Target: pyrroline-5-carboxylate reductase dimerisation domain-containing protein, from a eukaryote.

Target sequence: MSLGKTASEEDGEIISSMFGAIGKVWRADEKYLDAVTGLSGSGPAYIYLAIDAMADGGVAAGLPRELALGLASQTVLGAASMAVNTGKHPGQLKDDVASPGGTTIAGIHELEKGGFRGILINAIVAAAKRSRELSQ

Starting binder, a 93-residue minibinder: EIIIVQFNLGGQNFQAVFKEDDDEDSDEGLIDAMLDFFKEILKKAGVDPDEEVLKEMKKLLRKIVKRARNGDDGAEVDAKKLIKLLMKVIANN

Nothing here has been tested in the lab: the structures, and every effect on binding described below, are a model's predictions.

Q: Start with E20L + A79I, one replacement on the binder's second strand and one on its third helix. Which better describes this variant: a stronger binder than the starting design, or a weaker one?

A: A stronger binder, by prediction, so both replacements are carried forward. The binder's E20 formed a salt bridge with the target's R27; L20 gives that up and packs on G12 instead. At 79, both alanine and isoleucine pack on the target's M18, but isoleucine has more greasy surface to offer. The binder's E1 also comes to pack on R27. Added hydrophobic contact probably outweighs the lost charge pair, though the two replacements can't be separated.

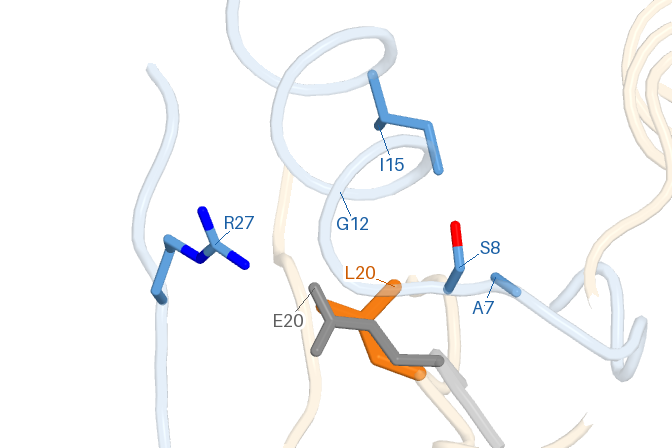
Close-up of E20L, with the old side chain in gray, the new one in orange and target residues A7, S8, G12, I15 and R27 in blue. Here and below, any dashes link polar atoms that lie close in one sampled model; the text goes by what most predictions agree on, which may be fewer bonds.

Q: I'm sorry to bother you, but could you say whether V5Y + I79V, on the first strand and third helix, is a favourable change for binding the target?

A: No, it is predicted to be highly unfavourable, and neither replacement is kept. In the best design so far, V5 packs on the target's F19 and V25, and I79 on M18. For this variant the model can't place either new side chain with confidence, so there are no new contacts to read. Tyrosine is much larger than valine and may simply not fit at 5, but I79V changes at the same time and could share the blame.

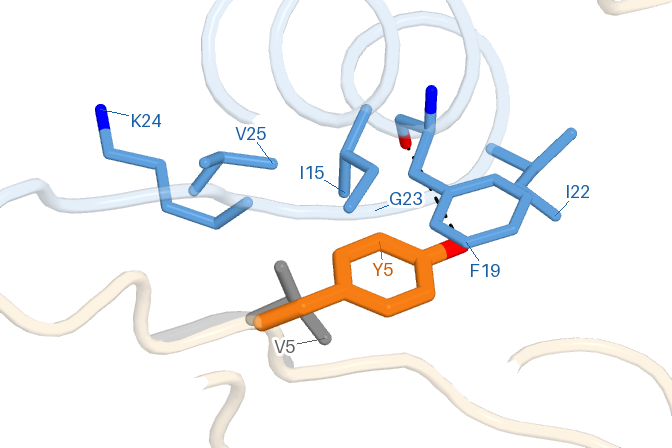
Close-up of V5Y, with target residues I15, F19, I22, G23, K24 and V25.

Q: Is the F38L + E40V variant, with both replacements on the first helix, predicted to strengthen or weaken binding to the target?

A: Predicted to weaken it, so F38 and E40 stay. F38 packs on the target's M18 and F19; L38 holds no steady contact with the target. V40 does gain something, packing on M1 where E40 had no lasting contact. Elsewhere, the binder's F7 loses its packing on F19. A likely reason is that leucine, smaller and not aromatic, fills less of the space beside M18 and F19, and the new contact at M1 doesn't make up for it.

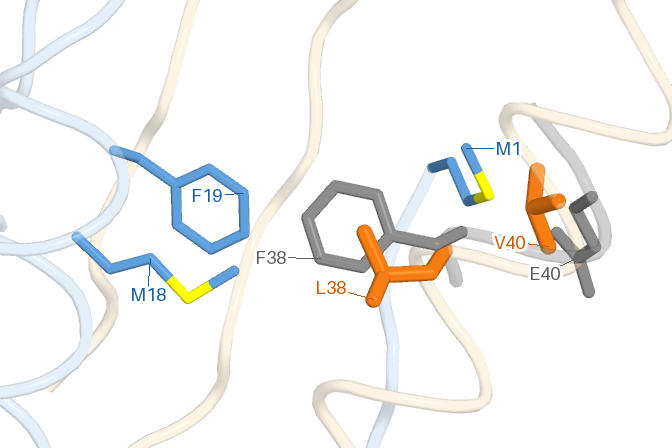
Close-up of F38L and E40V, with target residues M1, M18 and F19.

Q: Does L20K + E76N, on the second strand and third helix, make the binder–target association less stable?

A: Yes, the association is predicted to become less stable, and L20 and E76 remain. K20 looks busy: it packs on the target's S8 and forms a salt bridge with E9. What it loses is leucine's packing on G12, and the binder's I2 also lets go of L33. Residue 76 has no steady target contact before or after. The new charge pair probably doesn't repay the lost hydrophobic contact, although a part played by E76N can't be excluded.

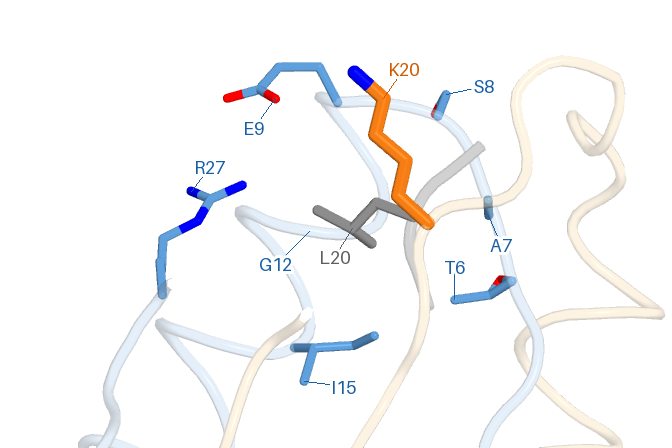
Close-up of L20K, with target residues T6, A7, S8, E9, G12, I15 and R27.

Q: Does Q15N + D25I, on the second strand and in a loop, make this binder a better binder?

A: No, it's predicted to be no different, so the best design so far stands. Q15 hydrogen-bonds to the target's S40 and packs on it; the shorter N15 only brushes S40 and P44. At 25, an aspartate sitting near the target's D11, like charge facing like, becomes an isoleucine in loose contact with T6 and D11. E1 loses its packing on R27, and M34 its packing on I15. Relief from the repulsion at D11 may offset the losses, but the pair can't be split.

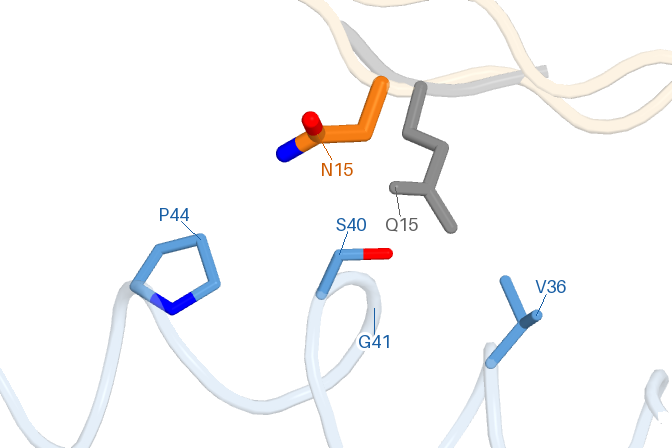
Close-up of Q15N, with target residues V36, S40, G41 and P44.

Q: Now E1S + Q15E, on the first and second strands. Which better describes the variant: a stronger binder than the best design so far, or a weaker one?

A: A stronger binder, the model predicts, and both replacements are carried forward. E1 has a salt bridge with the target's R27 but also sits near E9, another negative charge. S1 drops the salt bridge and hydrogen-bonds to E9. E15 keeps Q15's hydrogen bond to S40 and adds one from its side chain to the backbone of G41, while its own backbone now pairs with M1, S2 and L3. Removing the like charge near E9 may help, but the gain belongs to the pair.

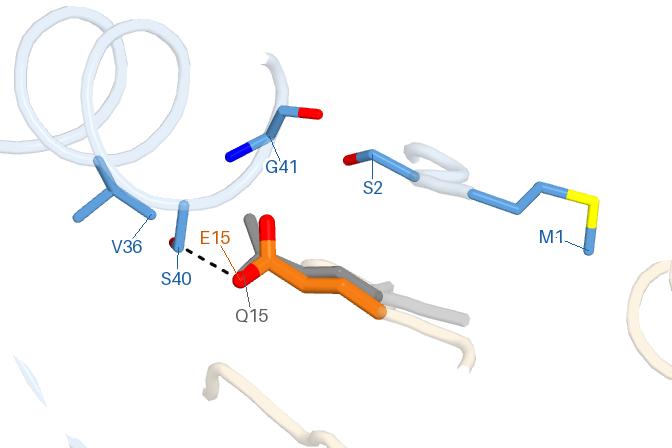
Close-up of Q15E, with target residues M1, S2, V36, S40 and G41.

Q: I'm sorry to trouble you again, but is L20Y + M34Q + D36E, one replacement on the second strand and two on the first helix, a favourable change for binding the target?

A: No, it is predicted to be strongly unfavourable, and none of the three is kept. L20 now packs on the target's A7, S8, E9 and G12; Y20 is only loosely near R27 and E30. M34 packs on M18 and F19, while Q34 has no steady contact. D36 merely grazed K5, and E36 loses even that. The whole binder also shifts in its predicted position. Swapping greasy M34 for polar glutamine beside M18 and F19 plausibly hurts, but three changes and a shift leave the blame shared.

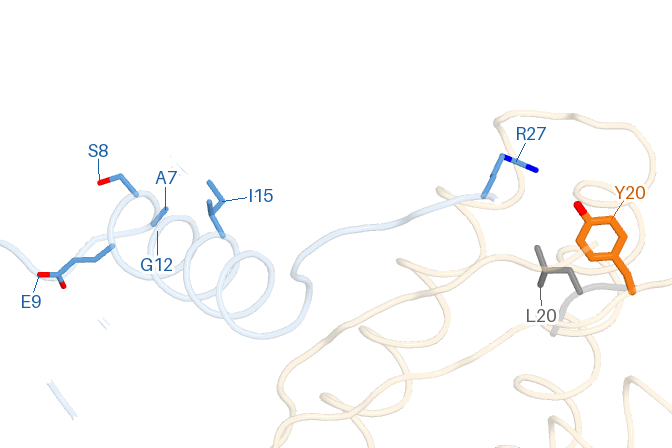
Close-up of L20Y, with target residues A7, S8, E9, G12, I15 and R27.

Q: Is the S1A + D21V variant, with replacements on the first and second strands, predicted to strengthen or weaken binding to the target?

A: Neither; predicted binding stays about the same, and S1 and D21 are retained. A1 can't make serine's side-chain hydrogen bond to the target's E9 and touches its neighbours only lightly. V21 keeps the backbone pairing with A7 but loses the one with E9, and the binder's I3 stops packing on I15. These are all losses, so the contacts don't explain why the prediction holds steady.

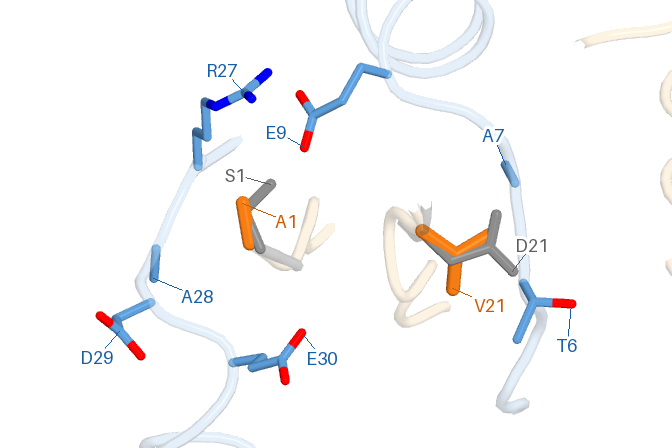
Close-up of S1A and D21V, with target residues T6, A7, E9, R27, A28, D29 and E30.

Q: Does I3S + E15I + I79V, spread over the first strand, second strand and third helix, make the association less stable?

A: Yes, less stable by prediction, so all three positions keep their residues. I3 packs on the target's G12, I15 and R27; S3 is left with light touches. I15 packs on M1 and S40 but can't make glutamate's side-chain hydrogen bonds to S40 and the backbone of G41. V79 still packs on M18 and adds I22. A small polar serine in place of a greasy isoleucine is a plausible cost, as is the loss of E15's bonds, but the variant doesn't rank them.

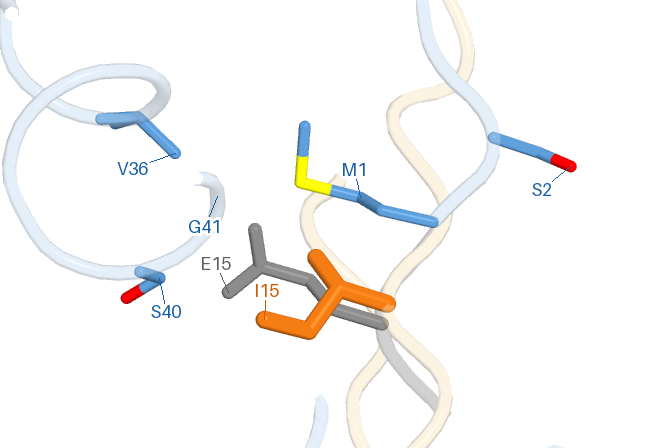
Close-up of E15I, with target residues M1, S2, V36, S40 and G41.

Q: Does F37S + K44Q + I79R, two replacements on the first helix and one on the third, make this binder a better binder?

A: No, it's predicted to be no different, and the best design so far is unchanged. F37 packs on the target's L3 and F19, and K44 on M1; S37 and Q44 hold no steady contact. R79 still packs on M18 and adds S17, perhaps because arginine's long chain is partly greasy. D22 gains a hydrogen bond to S8 and L82 packs on M18, while S1 loses its bond to E9. Gains and losses may balance, but the contacts don't settle it.

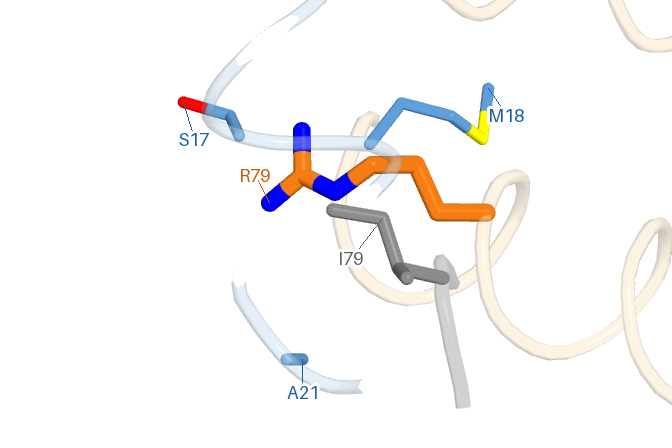
Close-up of I79R, with target residues S17, M18 and A21.

Q: Which better describes the F18H + D21Y + L82A variant, with two replacements on the second strand and one on the third helix: a stronger binder than the best design so far, or a weaker one?

A: Neither; it is predicted to bind equivalently, and nothing is carried forward. F18 packs on the target's K5, I15 and F19, and D21 pairs through its backbone with A7 and E9; H18 and Y21 have no steady contact. A82 packs on M18, which L82 did not. Around them, L20 gains I15, M34 gains I14 and I41 gains F19, while S1 loses its bond to E9 and F7 its packing on F19. The new greasy contacts may compensate for the lost ones.

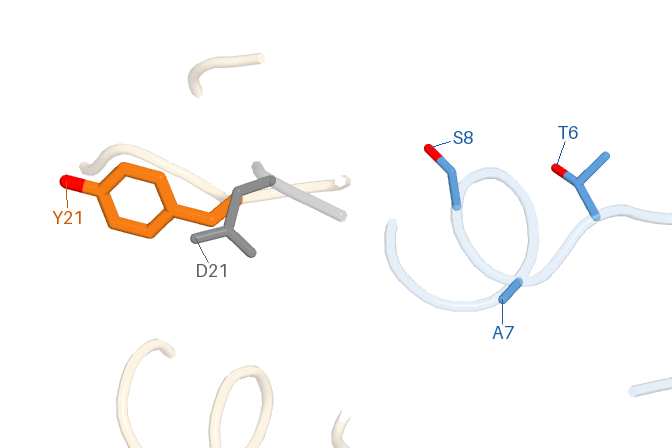
Close-up of D21Y, with target residues T6, A7 and S8.

Q: Could you say, if it's no bother, whether E15N + L30N, on the second strand and first helix, is a favourable change for binding the target?

A: No, the prediction is markedly unfavourable, so E15 and L30 stay. N15 still packs on the target's S40 and bonds to its backbone, but loses the link to G41 and the backbone pairing with S2. L30 packs on D11 and I14. N30 hydrogen-bonds to S8 and D11, yet no longer packs on I14. Putting a polar side chain where a greasy one met I14 is a likely cost, though E15N may contribute.

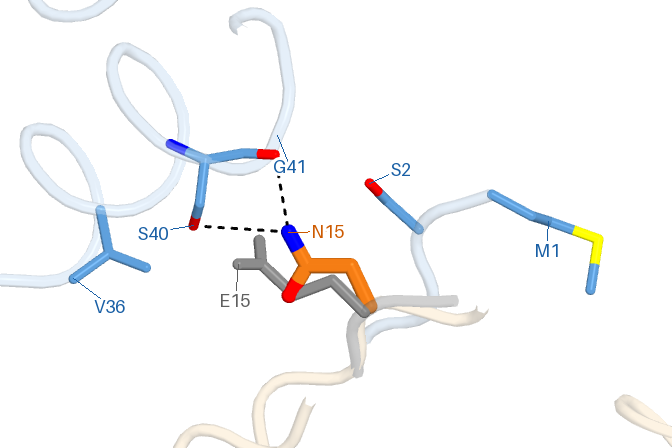
Close-up of E15N, with target residues M1, S2, V36, S40 and G41.

Q: Is the I3A + N8M + E15W variant, two replacements on the first strand and one on the second, predicted to strengthen or weaken binding to the target?

A: Predicted to weaken it, and all three are dropped. A3 only grazes the target's I15 and R27, where I3 packs firmly. M8 has no steady contact, and N8 had only a light one with I22. W15 packs broadly, on M1, S2, S40 and G41, but loses glutamate's hydrogen bonds to S40 and G41. Alanine is probably too small to replace isoleucine at 3, and tryptophan's extra surface doesn't rescue the variant.

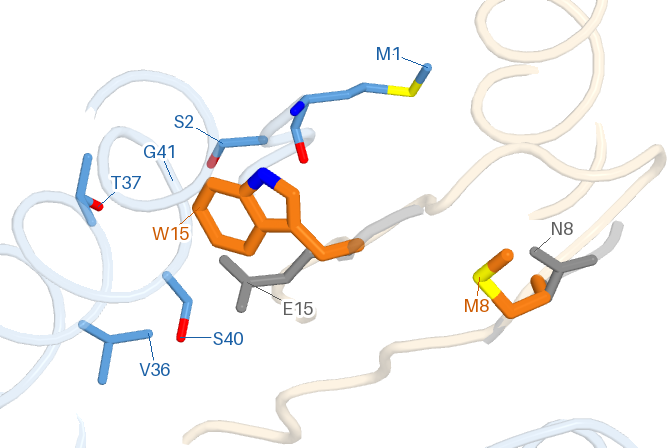
Close-up of E15W and N8M, with target residues M1, S2, V36, T37, S40 and G41.

Q: Does E15Q + L20Q + K44F, two replacements on the second strand and one on the first helix, make the association less stable?

A: Yes, it is predicted to become less stable, so E15, L20 and K44 remain. Q15 keeps the hydrogen bond to the target's S40 but not the one to G41's backbone, nor the backbone pairing with M1, S2 and L3. Q20 has only loose contacts where L20 packs on A7, S8, E9 and G12. F44 loses K44's packing on M1. Polar glutamine probably suits the spot at 20 less well than leucine, but the three changes arrive together.

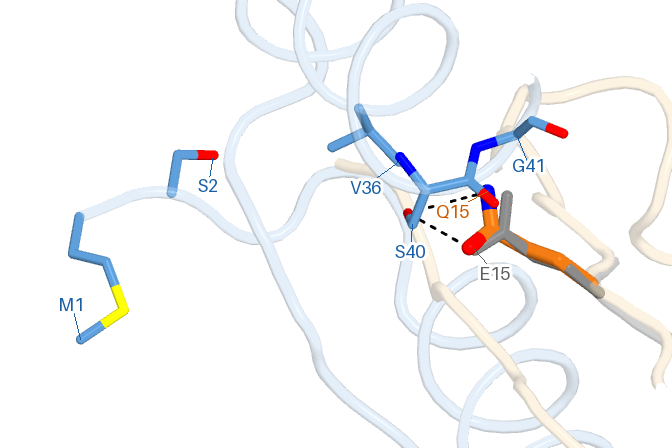
Close-up of E15Q, with target residues M1, S2, V36, S40 and G41.

Q: Does V17I + F37M, on the second strand and first helix, make this binder a better binder?

A: No, it's predicted to be no different, so V17 and F37 stay. I17 still packs on the target's L33 but loses the backbone pairing with L3 and K5. M37 still packs on F19 but not on L3. F14, I41 and K44 all lose their packing on M1. Both replacements are greasy for greasy, which may be why the main contacts survive, though the losses around M1 leave the even result only partly explained.

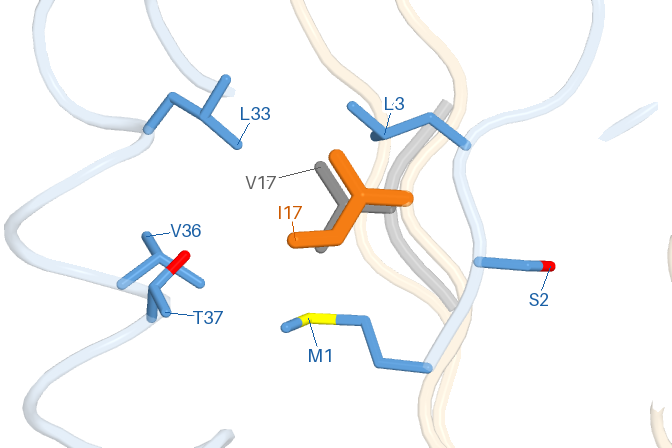
Close-up of V17I, with target residues M1, S2, L3, L33, V36 and T37.

Q: Take F7A + D25I + I83V, on the first strand, in a loop and on the third helix. Is this variant a stronger binder than the best design so far, or a weaker one?

A: A stronger binder, as predicted, and all three replacements are carried forward. A7 keeps F7's packing on the target's I22 but loses F19. I25 removes the like charge near D11 and V83 still packs on I22. Nearby, N8 now pairs with I22 through its backbone, F38 packs on I22 and I79 on S17. The smaller alanine may let its neighbours settle closer to I22, but no variant isolates it from the other two.

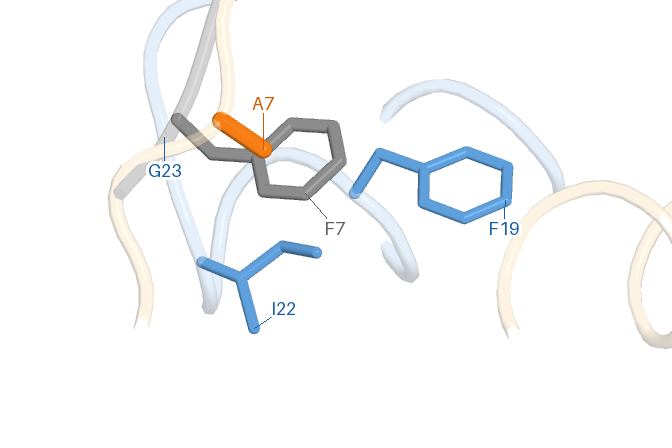
Close-up of F7A, with target residues F19, I22 and G23.

Q: Forgive one more question: is L20E + D21E + F38L, two replacements on the second strand and one on the first helix, a favourable change for binding the target?

A: No, it is predicted to be unfavourable, and none of it is kept. E20 forms a salt bridge with the target's R27 but gives up L20's packing on A7, S8 and E9. E21 gains a salt bridge with K5, and its backbone pairs with T6 and S8. L38 keeps F19 but loses M18 and I22. Two new salt bridges don't rescue the variant, probably because greasy contact is lost at both 20 and 38.

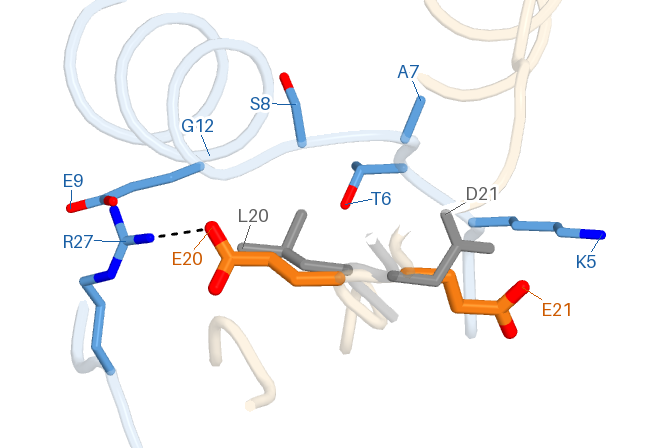
Close-up of L20E and D21E, with target residues K5, T6, A7, S8, E9, G12 and R27.

The overall best is therefore the design carrying E1S, F7A, Q15E, E20L, D25I, A79I and I83V, predicted to bind far more strongly than the start.

Final design: SIIIVQANLGGQNFEAVFKLDDDEISDEGLIDAMLDFFKEILKKAGVDPDEEVLKEMKKLLRKIVKRARNGDDGAEVDIKKLVKLLMKVIANN

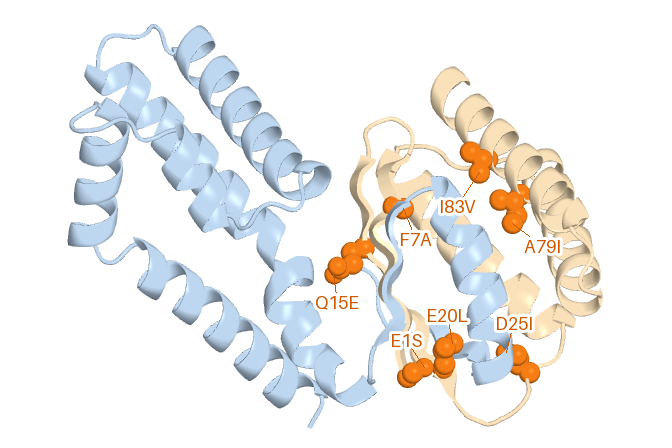
The whole final complex, with the target in pale blue, the binder in pale orange, and the side chains that differ from the start as orange spheres.

What does this target want from a binder? The predictions favor a first strand that pairs, backbone to backbone, with the target's K24, W26 and A28, with greasy side chains beside it. I3 should stay sizeable and greasy, since both variants with serine or alanine there were predicted weaker. Valine suits 5, where tyrosine came with a large predicted loss, and small alanine is accepted at 7.

On the second strand, leucine is favored at 20: lysine, tyrosine, glutamine and glutamate all appeared in weaker variants, even when they formed salt bridges. Glutamate is favored at 15, where it reaches S40 and G41; isoleucine, asparagine, tryptophan and glutamine each came in weaker variants, always with other changes.

On the helices, the predictions favor greasy side chains facing I14, M18, F19 and I22: L30, M34, F38, I79 and V83. F38 deserves particular care, as leucine there featured in two weaker variants. Position 37 looks more forgiving.

Finally, avoid negative charge close to the target's E9, E10 and D11 unless it earns a clear partner, and don't trade greasy contact for a lone salt bridge. Most of these lessons come from replacements made together, so they are leanings rather than rules.